The target was an OmpA-like domain-containing protein from Photobacterium, and the sequence used may represent just one domain. The site comprised several target strands with their neighbouring loops and helical surface, including a strand near the C-terminus whose backbone was available for pairing.

Target sequence: MPSAKILLTELPEMRQTVYFDKDSYELDATNQRDLDAIAVRLRQHPDSFIVVVGHSDDSGNEEENIVLSYERAFSVAIYISSVFGVEEERIQIVAAGFSEKIAKGSSEADKRKNRRVEVLSPKAIVRTLSATPDPKY

The starting design was an 84-residue minibinder: ERNIYLEPGSVRLPEVEKMEGVLRAILYPPREDKDYRFYNVLVKLKSGEFLNFSIRIKKSFSSPEEDKKLIEEEVKEVLKELNQ

Here is the predicted structure of the unmutated complex.
């Protein structure tokens, strides 16, 4: 039976959110500045893993909003990989459409809160599975 | 309702998602070196918190086809311990 222990890294969760205009996936200068801080952390920790989660408001149909949320997340992922040299294997995209809204009202302010991309470096829990403990792990 | 697009090779872990307090659990495609396969599982809790499970499996321990179930069992066990 494998022997395993919970090892928490010293890396706390880091989260950065960027927001978009209706039907847009363009990154403006404000978005790029906001992303620079998390990208620096990613370079300082080469084994870190990030997830880029795209979202939309609930205007329109589900399939179109999945596509839009993907396009938003992809714009962010490309910015991080191409400008900061973060490997594509370290960046995972989730396109959530409007399935994970944080504001449920119909006002423009509420819709703006949902037109977003979340960039996450979550708290890590490390486990090793082997038949016997490896002395080096 | 809970429709999302996942990149190729990423899968949801329904057995983990059934656990109390878990909203979503996604297993990503592995990386590997000569001795290990390295997996990440991203768990989103209903509290809004995210946990990244970095699970490495020695290649002599299991075949790739066995890994999903082993990972599900390990993640579930750890989540139980964290809820205590």
């Amino acid at each position: 039976m494998p022997s395993a222990k919970i090892l928490l890294t010293e890396l706390p969760e880091m989260r950065q959110t960027v927001y978009f205009d209706k039907d847009s996936y363009e990154l403006d200068a404000t978005n790029q500045r906001d992303l620079d801080a998390i990208a620096v952390r990613l370079r300082q920790h080469p084994d870190s893993f990030i997830v880029v989660v795209g979202h939309s408001d609930d205007s329109g149909n589900e399939e179109e909003n999945i596509v839009l949320s993907y396009e938003r997340a992809f714009s962010v992922a490309i910015y991080i990989s191409s400008v900061f040299g973060v490997e594509e294997e370290r960046i995972q995209i989730v396109a959530a459409g409007f399935s994970e809204k944080i504001a449920k009202g119909s006002s423009e302010a509420d819709k703006r809160k949902n037109r977003r991309v979340e960039v996450l470096s979550p708290k890590a829990i490390v486990r090793t599975l082997s038949a016997t403990p490896d002395p080096k792990y | 309702e809970r429709n999302i697009y996942l990149e190729p090779g990423s899968v949801r872990l329904p057995e983990v998602e059934k656990m109390e307090g878990v909203l979503r659990a996604i297993l990503y495609p592995p990386r590997e070196d000569k001795d290990y396969r390295f997996y990440n599982v991203l768990v989103k809790l209903k509290s809004g918190e995210f946990l990244n499970f970095s699970i490495r499996i020695k290649k002599s321990f299991s075949s790739p086809e066995e890994d999903k179930k082993l990972i599900e069992e390990e993640v579930k066990e750890v989540l139980k311990e964290l809820n205590q």

The binder's third strand ran alongside target residues K123 to L129, its second helix lay against that stretch, and its N-terminal loop reached toward the target's A95. All structures and outcomes here were predicted by computation, and none was checked at the bench. Each round made one mutation in the incumbent, the best binder design so far.

## Round 1: K58L

Binder K58, in the third strand, shared a backbone hydrogen bond with the target's L129, touched its S130 and formed a salt bridge with its D134. With leucine there, predicted binding was essentially unchanged, and the starting design stayed. The salt bridge disappeared while the other two contacts survived, suggesting that this charge pair contributed little.

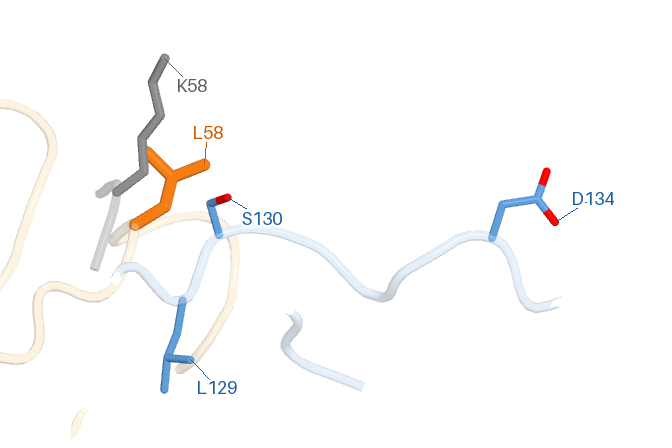
K58L beside target L129, S130 and D134, with the old side chain in gray, the new one in orange and target residues in blue. The close-ups each come from a single predicted structure, whose polar contacts are dashed; the discussion ignores those that don't recur across predictions.

## Round 2: E1G

The binder's first residue, a glutamate with no consistent target contact, became glycine. The mutation was predicted to be tolerated, and the incumbent remained. Glycine only brushed target E62, F98 and S99, so there was probably little to gain or lose at this chain end.

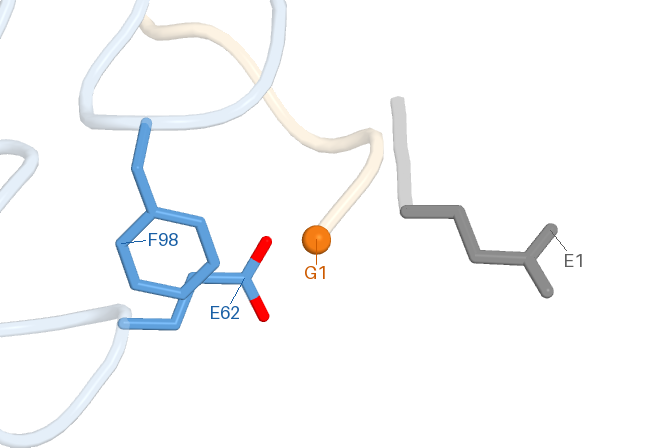
E1G with target E62 and F98.

## Round 3: K44I

In the binder's second strand, K44 formed a salt bridge with target E100. Replacing it with isoleucine left predicted affinity about level, and lysine was retained. Isoleucine found no lasting partner on the target, so the bridge appeared dispensable in this particular design.

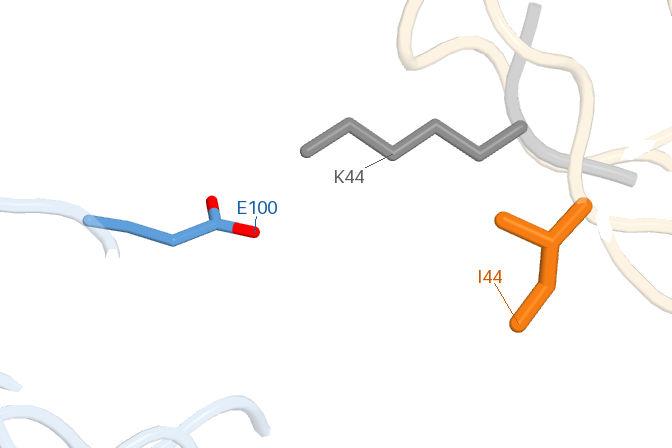
K44I with target E100.

## Round 4: V78W

V78, on the binder's second helix, rested against target I125 and R127. When it became tryptophan, predicted affinity fell, and the mutation was set aside. The complex could not be modelled reliably, leaving the new contacts unknown. Possibly the large indole ring did not fit a space that suited valine.

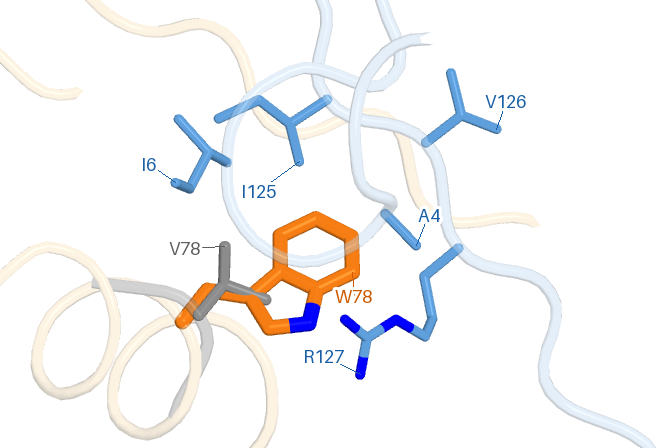
V78W with target A4, I6, I125, V126 and R127.

## Round 5: I55Q

Glutamine replaced I55, a third-strand binder residue lying against target L129. This was predicted to be damaging, so isoleucine stayed. The variant's placement on the target was uncertain, but a polar amide would plausibly be a poorer neighbour for leucine than a hydrocarbon side chain.

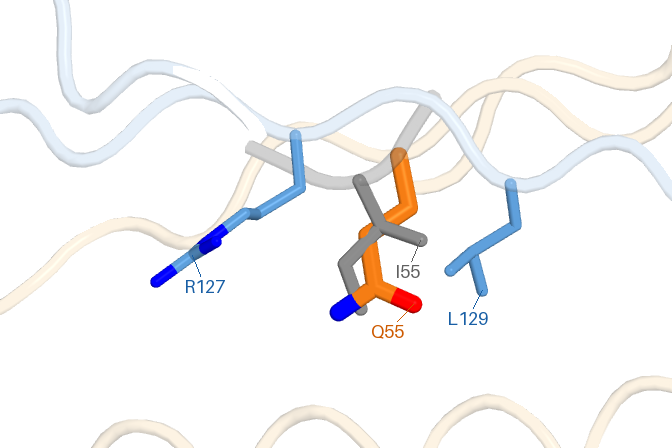
I55Q with target R127 and L129.

## Round 6: S54W

Binder S54 paired its backbone with target I125 and R127 and touched V126 between them. Tryptophan made no appreciable difference to predicted binding and was not adopted. It kept the same contacts, which suggested that this position worked mainly through its backbone and had room for a large side chain.

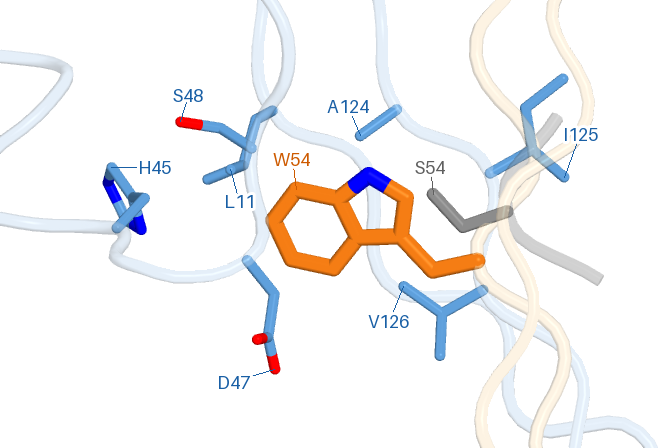
S54W among target residues including L11, H45, I125 and V126.

## Round 7: N52I

On the same binder strand, N52 touched target P122 and made backbone hydrogen bonds with target K123 and I125. Changing it to isoleucine improved predicted binding, and this variant became the incumbent.

I52 preserved those contacts and also reached target F49 and V51. Together with P122, these formed a nonpolar patch, which isoleucine probably covered more favorably than asparagine, whose amide is costly to remove from water.

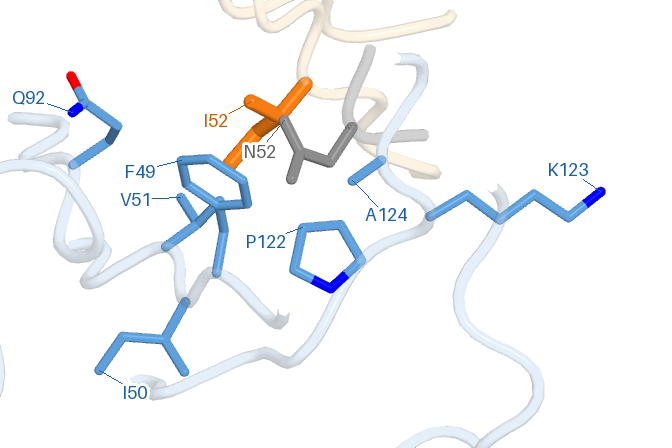
N52I among target residues including F49, V51, P122 and K123.

## Round 8: E74D

E74, on the binder's second helix, leaned against target R127 and formed a salt bridge with it. Aspartate kept the charge on a side chain one carbon shorter. Predicted affinity rose sharply, making N52I+E74D the incumbent.

D74 maintained the bridge and touched target L129, while binder I55 gained contact with target R127. The shorter acid may have held the arginine in a better position, although these modest contact changes did not fully explain so large a gain.

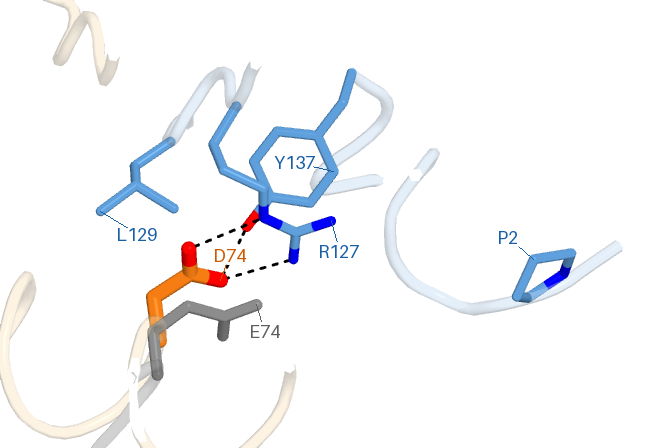
E74D with target P2, R127, L129 and Y137.

## Round 9: R2I

R2, in the binder's N-terminal loop, had no stable partner on the target. Isoleucine in its place was predicted to be advantageous, and N52I+E74D+R2I went forward.

I2 settled against target A96 and E100, and the binder shifted. Its N3 now paired with the backbone of target A95, and its I4 and Y5 engaged target Q92, while its Y28 and N40 gave up some contacts. The new side chain may have anchored the loop in this arrangement.

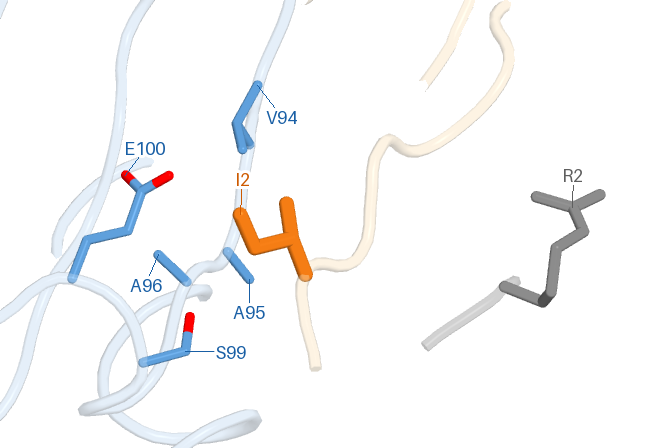
R2I with target V94, A95, A96, S99 and E100, the old binder superimposed on the new pose.

## Round 10: S54T

Binder S54, still hydrogen-bonded to the backbone of target I125 and R127, became threonine. Predicted affinity held steady, and serine was kept. The same bonds persisted, as they had with tryptophan, again pointing to a backbone role.

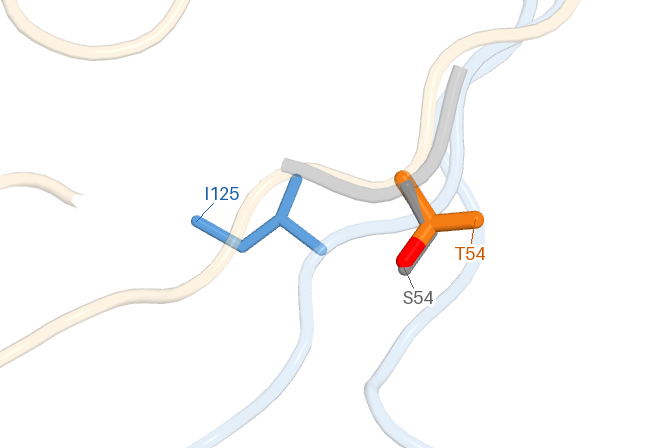
S54T with target I125.

## Round 11: I52N

Binder I52 now touched target F49, P122 and A124, besides pairing with the target strand. Returning it to asparagine greatly reduced predicted binding, so the incumbent stood.

The backbone bonds remained, but of those side-chain partners only P122 was left. Binder I2 and N3 also lost their contacts around target A95 and A96. The comparison thus favored isoleucine in both directions, most likely for its coverage of the nonpolar patch.

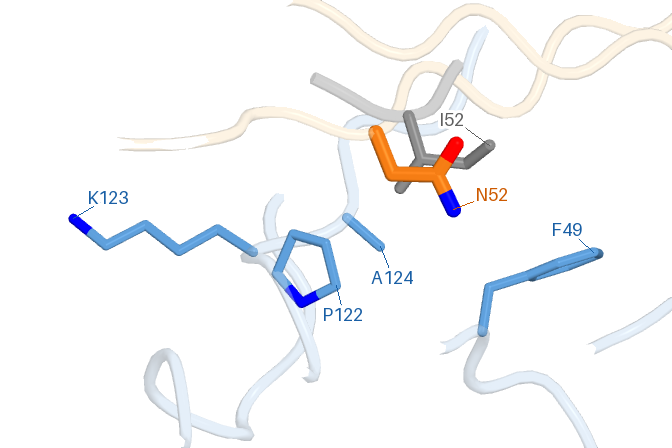
I52N with target F49, P122, K123 and A124.

## Round 12: L70D

L70, in the binder's second helix, made only glancing contact with target L129. With aspartate there, predicted affinity fell, and leucine was retained. D70 was similarly peripheral, but the binder moved and its I2 and N3 lost their target contacts. The effect may have been indirect, through disturbed packing of the helix.

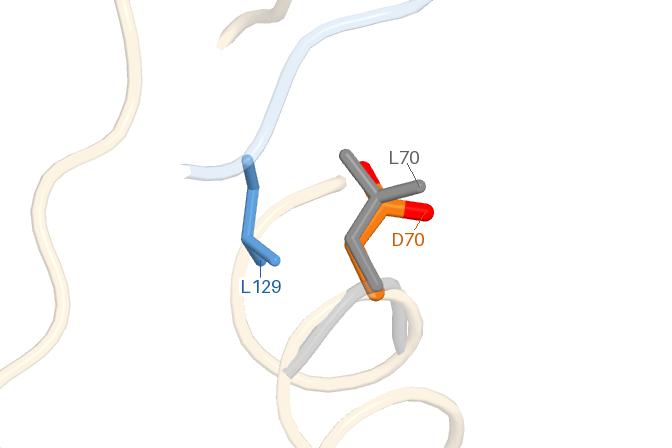
L70D with target L129, the old binder overlaid on the new pose.

## Round 13: F50M

Methionine replaced F50, whose ring extended from the binder's third strand to target V51, V53, V94, L120 and P122. The mutation was predicted to be severely damaging and was dropped.

M50 reached only target L120 and P122, and the binder shifted, losing contacts at its I2 and N3. Hydrophobicity alone was apparently insufficient: a slender, flexible chain covered less of this surface than a broad aromatic ring.

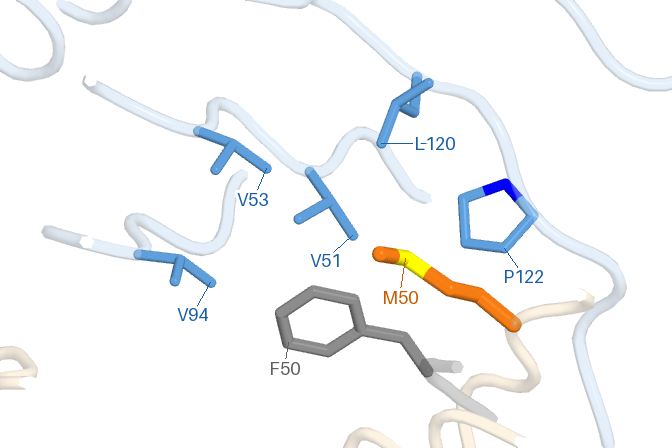
F50M with target V51, V53, V94, L120 and P122.

## Round 14: L70R

Binder L70, just grazing target L129, was next changed to arginine. Predicted binding was reduced, and the incumbent stayed. R70 hardly met the target either, and the binder again moved at the expense of its I2 and N3 contacts. Since opposite charges behaved alike, the loss of a nonpolar leucine seemed the likelier cause.

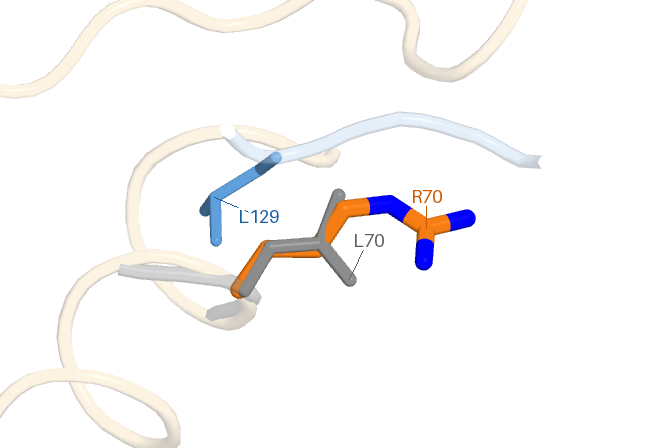
L70R with target L129, the old binder superimposed on the new pose.

## Round 15: E1L

In the incumbent, binder E1 made a hydrogen bond through its backbone to target E62. Leucine was predicted to be tolerated, without displacing the incumbent. It only skimmed target E62, I66, A95, A96 and S99. As with glycine, side-chain identity seemed to matter little here.

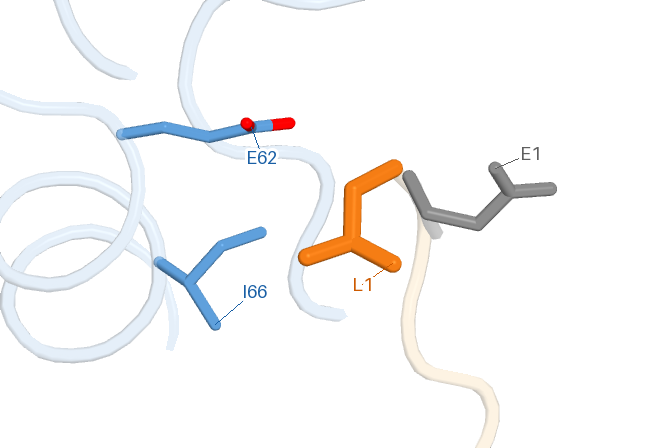
E1L with target E62 and I66.

## Round 16: K44L

Binder K44, still salt-bridged to target E100, became leucine. Predicted affinity fell steeply, and lysine stayed. L44 made no persistent target contact, and binder I2 came away from target A96.

Isoleucine had removed the same bridge from the starting design with little effect. The bridge may have mattered more once binder I2 also lay against target E100, but both the substitute and the background differed, so the cause remained unresolved.

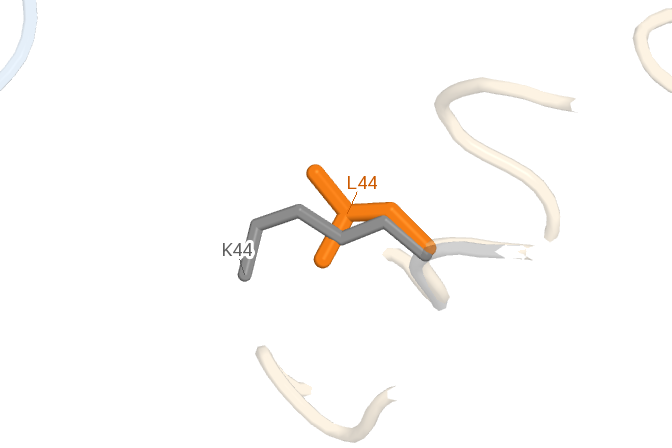
K44L, with the old binder overlaid on the new pose and no target residue near enough to draw.

## Round 17: D74Y

Tyrosine replaced binder D74, which formed a salt bridge with target R127 and touched target L129. Predicted binding was much reduced, and aspartate was kept. Y74 lay against the arginine without a charge pair, and the binder shifted, shedding N-terminal contacts. Both the lost charge and the added bulk could have contributed.

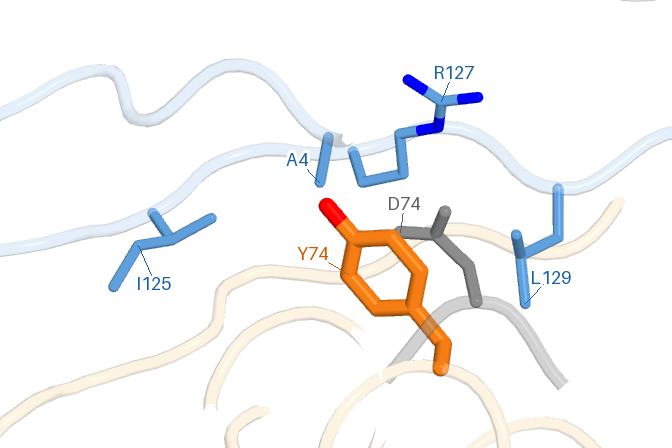
D74Y with target A4, I125, R127 and L129.

## The final design and its interface

The best design was R2I+N52I+E74D, with a confidently modelled interface and predicted binding far better than that of the start.

Final sequence: EINIYLEPGSVRLPEVEKMEGVLRAILYPPREDKDYRFYNVLVKLKSGEFLIFSIRIKKSFSSPEEDKKLIEEDVKEVLKELNQ

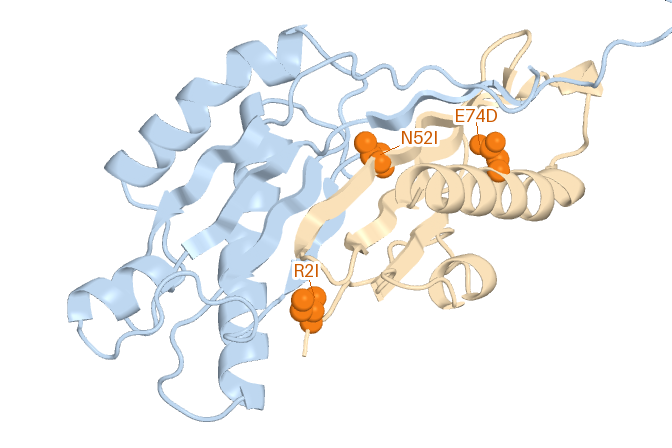
The final complex, with the target in pale blue, the binder in pale orange and the side chains that differ from the start as orange spheres.

The predictions favored a binder strand paired with target K123 to L129 through the backbones of positions 52, 54 and 56, supported by well-fitted nonpolar side chains. These were an aromatic ring at binder position 50 for the patch around target V51 and L120, isoleucine at 52 for target F49 and P122, and isoleucine at 55 for target L129. Around that strand, they favored a short acid at binder position 74 facing target R127, a compact valine at 78, isoleucine at 2 beside target A96 and, in the final arrangement, lysine at 44 opposite target E100.

Binder positions 1, 54 and 58 accepted the substitutions tried. The predictions argued against polar amides at 52 or 55, methionine at 50, bulky aromatics at 74 or 78, either charge at 70, and leucine at 44 in the final design.